Student: The site on this Rhodobacterales fibronectin-binding protein combines aromatic side chains with acidic loops. How can an antibody Fv cover the greasy rings while satisfying the charges nearby?

The target: MRALLLSACLLATPLIAQENLNHEGSVGIAGRYTVEGINPDRSAYNGTLEMTQDGDLYRIVWTIAGQRYTGQGRLEGRVLTINWDGDSTPVVYVVMPNGALHGTWSDGYALERLQPQR

The starting Fv: VH: QVQLQESGAGLVKPSETLSLTCGVAGGSISYYYWSWIRQPPGKGLEWIGEIKISGKTNYNPSLKSRVTISVDTSKSQFSLKLSSVTAADTAVYYCARSVEGFRRLKGFDYWGQGTLVTVSS VL: DIQMTQSPSILSASVGDRVTITCRASQSISYGLAWYQQKPGKAPTLVIYDASRLQSGVPSRFSGTESGTEFTLTISSLQPDDFATYYCQQNYFGRSTFGQGTKLEIK

Structure prediction before any mutation:
């Protein structure tokens, strides 16, 4: 199974196999993302996000409607918890096996999805 | 359609507690911020504080020591208590709703009609 | 805390004029900024939110812009119904602040 498929996949980018071999939290979530979100009032927002890692600290910059917002936090297992200025309620993301992040804010009334830019 | 209505005593004696209630009709109270704002006669608007249905409150630092805002979800009401009032607390008091957007509040989209509270001996 | 300084205090204008009201924040960080219109004896009504977004039901002659810490409300062709007092508001969670107001009067 793995030997025959790996031989055929060496000519293609085996996205699933390569992502499955990585440990979560050590690689693979720093980078750029598209942002799709739903506000508590059900109105949609979208934009981009840049994530960088500095040791155990993850830094996020959202760009939404031409405005930049910053936050930082830590990854514990597959759960990334990001704090931002002036709010005691963080954004909480779950890192999905395909590299997307699914998150919530506003006490769970708002949702956000991050897709890796390719 | 959402409607907000302030109620409470219109006259309060100095050193006593001002107490108001805002009734909310025609909508959910679940994910909004609910605020009290006041306006002394002929003056500008002053934000007093806010509450979320979770019970989380934030108060204007200049008033924080005298302000309590609470919510009663079973009655769809939230209330203001302002202790130790003086003549400087005479104002029209408004309740208002704010909608949360990404990393900011969108402003107060519904207001009550306002109620004048006079602090006088 | 964020201070909002609004200017002018009084603006005299005629029907048909283009008018601009300015609000300056004491910090460079931009949060939810709103503009309100208030007529005598009435509650304020929301005109602009998020600095530039028009509230539902507000005429398109109203617009808002932001540059750094400076925010403007523009009425492109003043109508009789637009003579009122206008307030800006910076709204960052737990730290809502109003400007002092601008009274827009008929010239």
């Amino acid at each position: 199974m793995r030997a025959l498929l790996l031989s055929a996949c060496l000519l293609a980018t085996p996205l699933i196999a390569q992502e499955n071999l990585n440990h979560e939290g050590s690689v693979g979530i720093a980078g750029r993302y598209t942002v799709e979100g739903i506000n508590p009032d059900r109105s949609a927002y979208n934009g981009t996000l840049e994530m960088t890692q500095d040791g155990d600290l993850y830094r996020i910059v959202w760009t939404i409607a031409g405005q930049r917002y910053t936050g930082q936090g830590r990854l514990e297992g597959r759960v990334l918890t990001i704090n931002w200025d002036g709010d005691s309620t963080p954004v909480v993301y779950v890192v999905m096996p395909n590299g997307a992040l699914h998150g919530t804010w506003s006490d769970g009334y708002a949702l956000e999805r991050l897709q890796p830019q390719r | 359609q959402v409607q907000l209505q302030e109620s409470g005593a219109g006259l309060v004696k100095p050193s006593e507690t001002l107490s108001l209630t805002c009734g909310v009709a025609g909508g959910s109270i679940s994910y909004y911020y609910w605020s009290w704002i006041r306006q002394p006669p002929g003056k500008g608007l002053e934000w007093i504080g806010e509450i979320k249905i979770s019970g989380k409150t934030n108060y204007n630092p200049s008033l924080k020591s005298r302000v309590t805002i609470s919510v009663d979800t079973s009655k769809s009401q939230f209330s203001l208590k302002l202790s130790s009032v003086t003549a400087a607390d005479t104002a029209v008091y408004y309740c208002a709703r704010s909608v949360e957007g990404f990393r900011r509040l969108k402003g107060f989209d519904y207001w009550g009609q306002g109620t004048l509270v006079t602090v006088s001996s | 805390d964020i201070q909002m300084t609004q200017s002018p205090s009084i603006l005299s204008a005629s029907v048909g004029d283009r008018v601009t009201i300015t609000c300056r924040a004491s910090q460079s960080i931009s949060y939810g900024l709103a503009w309100y219109q208030q007529k005598p004896g009435k509650a304020p009504t929301l005109v602009i939110y998020d600095a530039s977004r028009l509230q539902s039901g507000v005429p398109s002659r109203f617009s808002g812009t932001e540059s750094g810490t400076e925010f403007t409300l523009t009425i492109s062709s003043l109508q009789p119904d637009d003579f009122a007092t206008y307030y800006c508001q910076q709204n960052y969670f737990g730290r809502s602040t109003f400007g002092q107001g601008t009274k827009l009067e008929i010239k």

Tutor: None of these designs has been made or assayed; structures and binding effects alike are predictions. H: and L: mark the binder's heavy and light chains, target residues have no prefix, and numbering is sequential along each chain.

Initially, CDR-H3 covers the aromatic patch: H:F102 lies against Y45, W62, I64, Y69 and W105, and H:R103 against Y69 and W84. H:K52, H:K56 and H:K106 pair with D107, D87 and D41 respectively.

Student: Is H:Y31->G/H:R103->F an upgrade?

Tutor: No, a large predicted downgrade. In the parent sequence, H:Y31 in CDR-H1 rests on P40, D41 and Y109, packing that glycine cannot supply. This design has no reliable placement on the target, so neither change can be singled out.

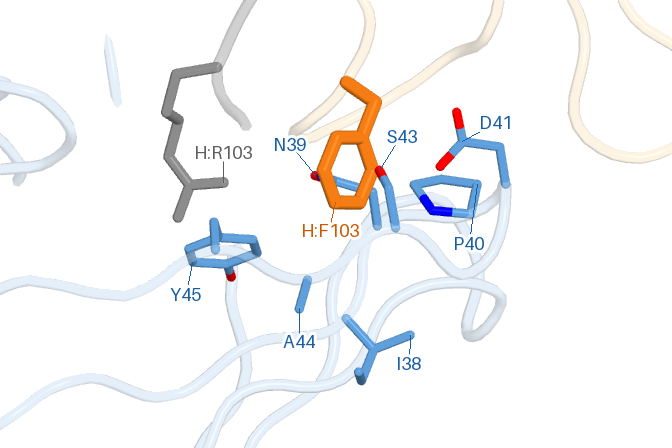
H:R103->F overlaid on the parent's pose near N39, P40, D41 and Y45, with the old side chain gray, the new orange and target residues blue. Here and below, any dashes link polar atoms that lie close in one sampled model; the description keeps to bonds found in a majority of the models.

Student: Is complex formation favoured or disfavoured by H:S30->F/H:F102->K?

Tutor: Strongly disfavoured, in the prediction. The design puts bulk where H:S30 meets Y109 and takes a ring off the aromatic patch. Either could hurt, but the new contacts are too uncertain to read.

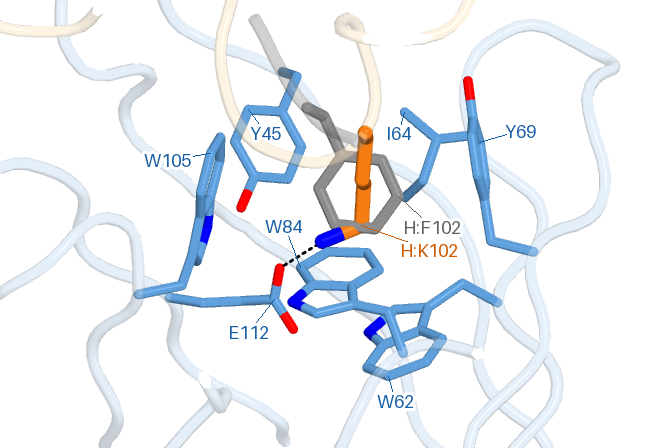
H:F102->K with Y45, W62, I64, Y69 and W105.

Student: Is the effect of H:F102->R/H:R103->F on affinity positive, negative, or null?

Tutor: Positive, as modelled, and this becomes the parent sequence. H:R102 keeps the backbone hydrogen bond to N39, lies along Y45, W62 and W105, and adds a salt bridge to E112. H:F103 covers W62 and I64 as well as Y69 and W84. The swap probably works by bringing the charge to an acid while keeping a ring on the hydrophobic surface.

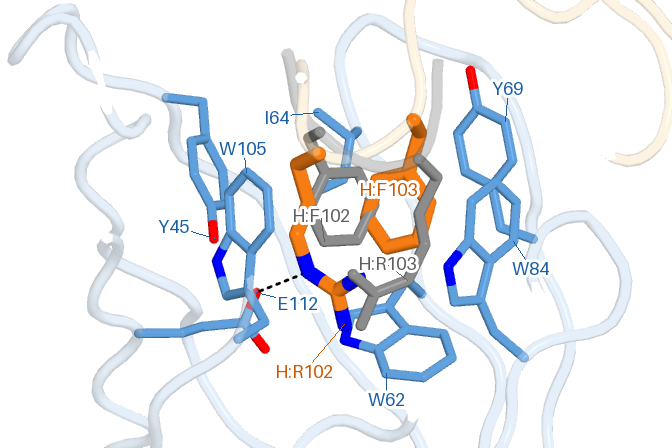
H:F102->R/H:R103->F with Y45, W62, Y69, W84 and E112.

Student: Any binding penalty from H:G101->L/L:F93->R?

Tutor: None; it's a predicted bonus, and both changes join the parent sequence. H:G101 only grazes N39 and W105, whereas leucine settles against N39. In CDR-L3, L:R93 keeps the phenylalanine's contact with G86 but not D85, and H:K106 loses its hydrogen bond to S43. Added packing may help, as may positive charge near an acidic loop, though no new salt bridge appears.

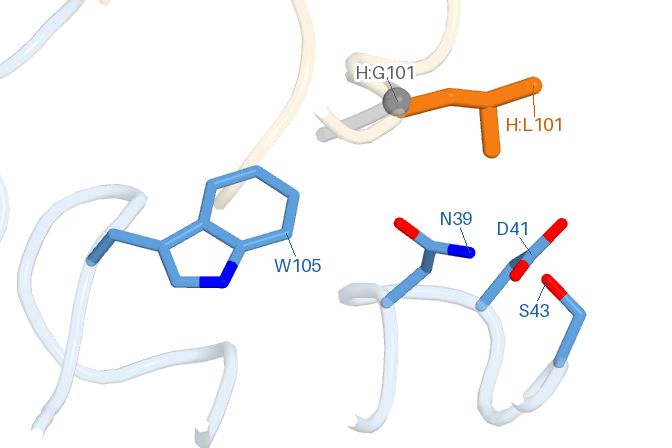
H:G101->L with N39, D41, S43 and W105.

Student: What verdict would you give H:V99->F/H:F103->V?

Tutor: Unfavourable; predicted binding falls sharply, with no dependable pose. Phenylalanine may crowd the spot where H:V99 meets D41, and valine may be too short to span the patch under H:F103.

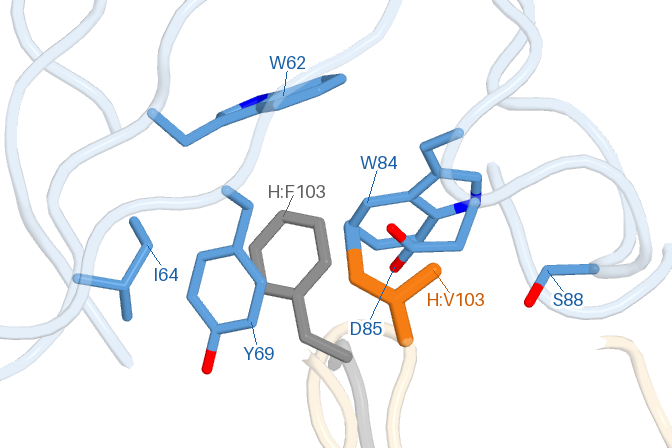
H:F103->V with W62, I64, Y69 and W84.

Student: Is binding impaired by H:K52->S/H:K56->F?

Tutor: Yes, it is predicted to be impaired. In CDR-H2, serine gives up the salt bridge from H:K52 to D107, while H:56 only skims the D87 loop with either side chain. H:S54 gains a hydrogen bond to D107, and H:S30 loses one to Y109. The missing charge pair is a plausible cause.

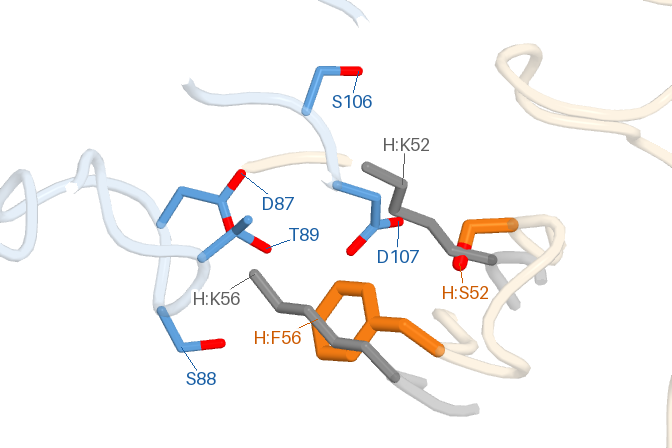
H:K52->S/H:K56->F with D87, S88 and D107.

Student: Would H:L101->V/H:F103->L be an upgrade?

Tutor: No, a steep computed downgrade. Valine still touches N39, but H:L103 trades I64 and Y69 for W105. Neighbours adjust too, with H:R102 leaving W105 and H:V99 leaving D41. Leucine seems a poor substitute for a flat ring here, although valine may share the blame.

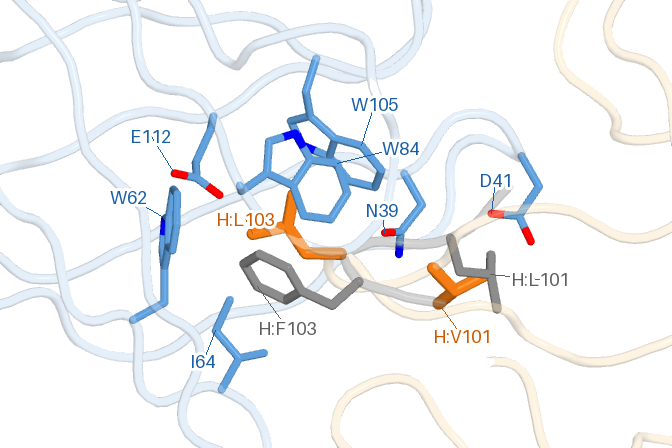
H:L101->V/H:F103->L with N39, W62, I64, W84 and W105.

Student: Does H:E100->Y/L:G94->L favour or disfavour complex formation?

Tutor: It heavily disfavours it, by prediction. H:E100 hydrogen-bonds to S88 and S106 and leans on W105, while L:G94 just brushes G86. Larger side chains may not fit, but no trustworthy pose emerges to show that.

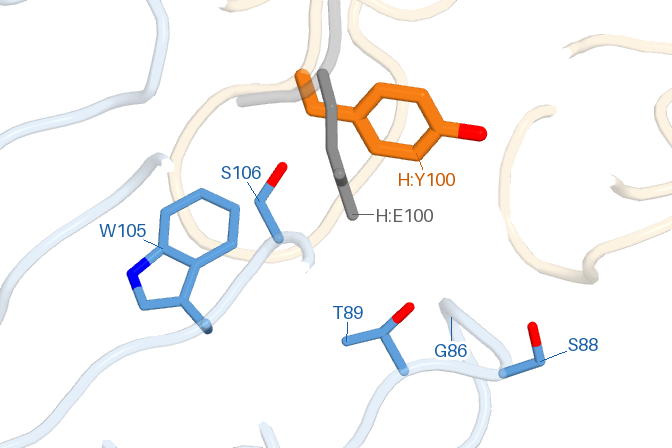
H:E100->Y with S88, W105 and S106.

Student: Is H:L101->H/H:R102->V positive, negative, or null for affinity?

Tutor: Negative, as computed. Histidine stays against N39 and adds hydrogen bonds to D41 and S43. Valine retains the backbone bond to N39 and touches Y45, I64 and Y69, but loses W105 and the E112 salt bridge. The new bonds apparently fail to offset the losses.

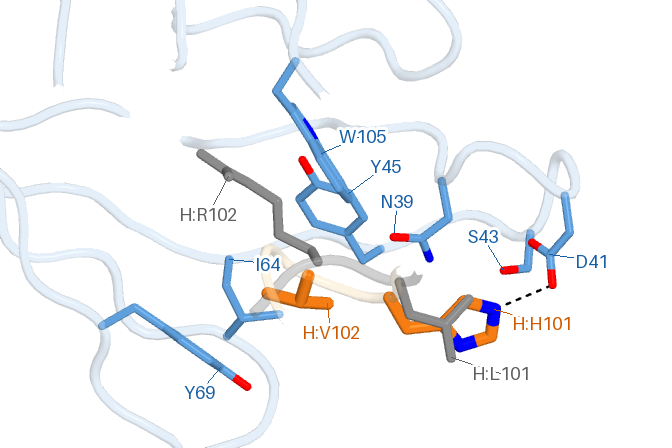
H:L101->H/H:R102->V with N39, D41, S43 and Y45.

Student: Does H:R102->N/H:F103->I carry a binding penalty?

Tutor: Yes, a severe predicted one, and the binder's position is uncertain. The charge that pairs with E112 and the ring that covers W62, I64, Y69 and W84 disappear together, which probably undermines the centre of the interface.

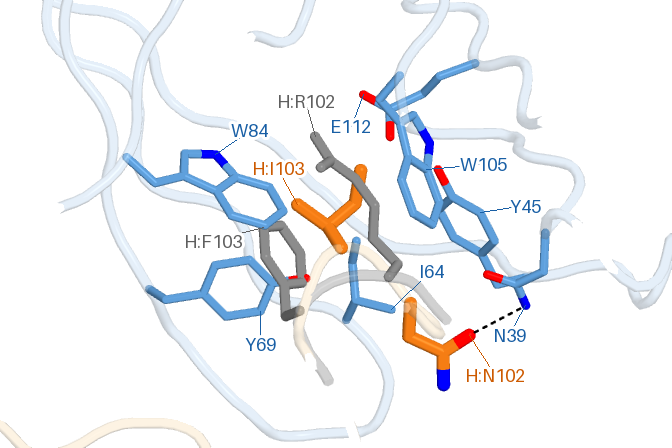
H:R102->N/H:F103->I with Y45, Y69, W84 and E112.

Student: What is your verdict on H:E100->N/H:L101->N?

Tutor: Unfavourable; expected binding goes far down. H:N100 hydrogen-bonds to D87 and the G86 backbone instead of S88 and S106, and H:N101 keeps N39 while bonding to D41. Other polar contacts form, but H:F103 comes away from W62 and W84. Hydrogen bonds compete with water, so they may be poor compensation for aromatic packing.

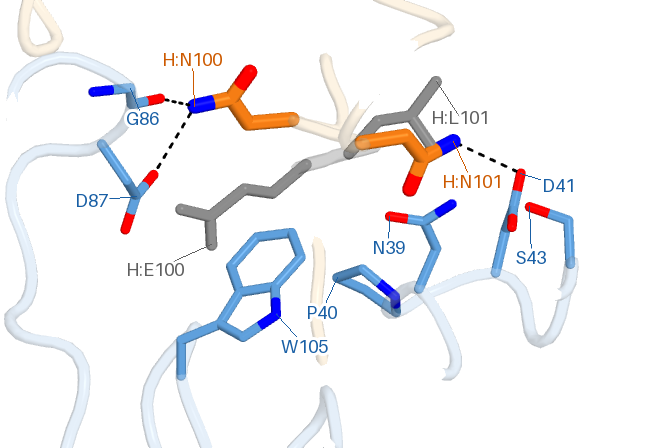
H:E100->N/H:L101->N with N39, D41, G86 and D87.

Student: Does H:F103->I/L:S30->F impair binding?

Tutor: Yes, modelled binding is badly impaired. Isoleucine holds I64 and Y69 but neither W62 nor W84. In CDR-L1, the backbone hydrogen bond from L:S30 to Y69 gives way to phenylalanine resting on Q67. The binder shifts, separating H:K52 from D107 and L:Y31 from W84, so the cost seems spread across the interface.

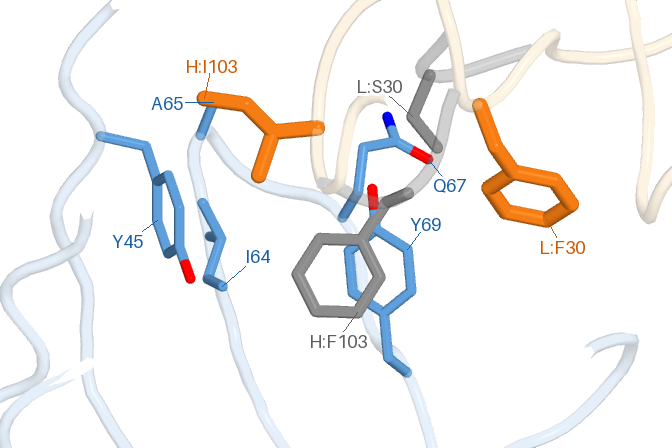
H:F103->I/L:S30->F with I64, Q67 and Y69, the parent overlaid on the new pose.

Student: Is H:F103->L/L:R93->N an upgrade?

Tutor: No, a major predicted downgrade. Leucine keeps I64 and Y69 and gains a backbone hydrogen bond to Y69, but abandons both tryptophans. L:N93 loses the arginine's hold on G86, L:S30 its bond to Y69, and L:Y31 its contact with W84. In both designs with H:L103, it covers only part of the ring's footprint, which may explain their weakness.

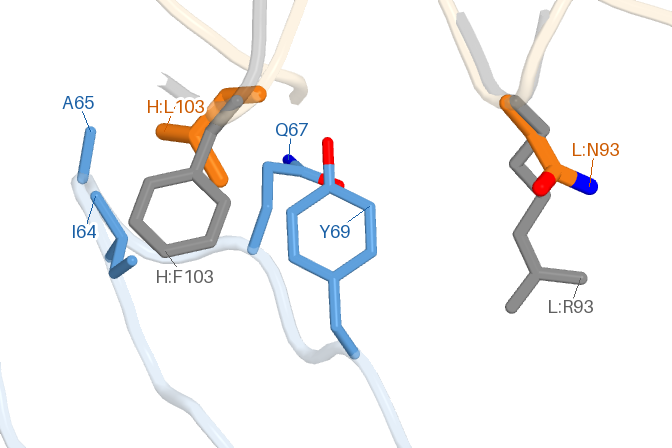
H:F103->L/L:R93->N with I64, A65 and Y69, the parent overlaid on the new pose.

Student: Is complex formation favoured or disfavoured by H:R102->W/L:Y31->I?

Tutor: Disfavoured, in the model. Tryptophan spreads across the aromatic patch and touches E112, but cannot form a salt bridge, and H:F103 loses I64. L:I31 lacks the tyrosine's contact with W84, and L:S30 no longer bonds to Y69. Broader packing at H:102 apparently does not repay these losses.

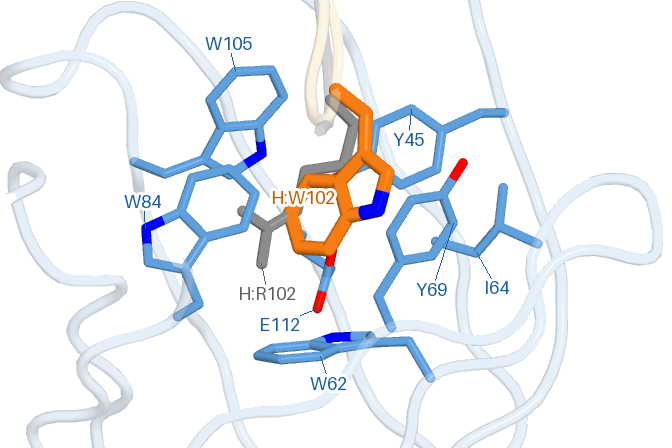
H:R102->W with Y45, W62, W84, W105 and E112.

Student: Which design comes out best overall?

Tutor: The one carrying H:G101->L/H:F102->R/H:R103->F/L:F93->R. It is predicted to bind far better than the start, with moderate confidence in its interface.

Its sequence: VH: QVQLQESGAGLVKPSETLSLTCGVAGGSISYYYWSWIRQPPGKGLEWIGEIKISGKTNYNPSLKSRVTISVDTSKSQFSLKLSSVTAADTAVYYCARSVELRFRLKGFDYWGQGTLVTVSS VL: DIQMTQSPSILSASVGDRVTITCRASQSISYGLAWYQQKPGKAPTLVIYDASRLQSGVPSRFSGTESGTEFTLTISSLQPDDFATYYCQQNYRGRSTFGQGTKLEIK

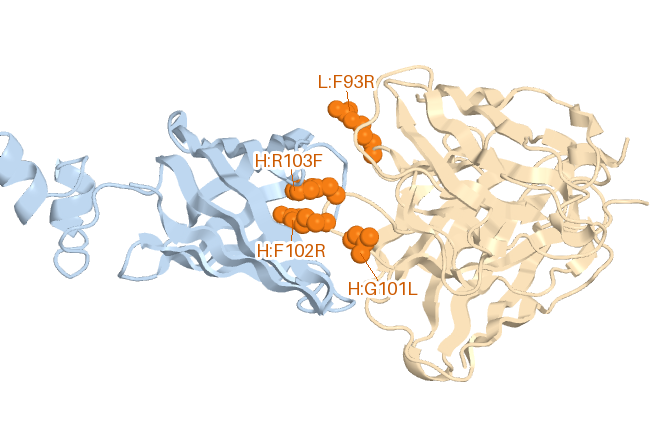
The final complex, target pale blue and binder pale orange, with side chains that differ from the start as orange spheres.

Student: So what does this target want from a binder?

Tutor: Because the changes come in pairs, individual preferences are inferences. The predictions favour a CDR-H3 with arginine at H:102, lying along Y45 and W105 to reach E112, beside phenylalanine at H:103, spanning W62, I64, Y69 and W84. Around that core they favour glutamate at H:100 for S88 and S106, leucine at H:101 against N39, lysine at H:52 for D107, and arginine at L:93 by G86. Tyrosines at H:31 and L:31 add packing on Y109 and W84 respectively.

They argue against aliphatic replacements at H:103, uncharged ones at H:102, and extra hydrogen bonds or bulk gained at the expense of the aromatic packing and the salt bridges to E112 and D107.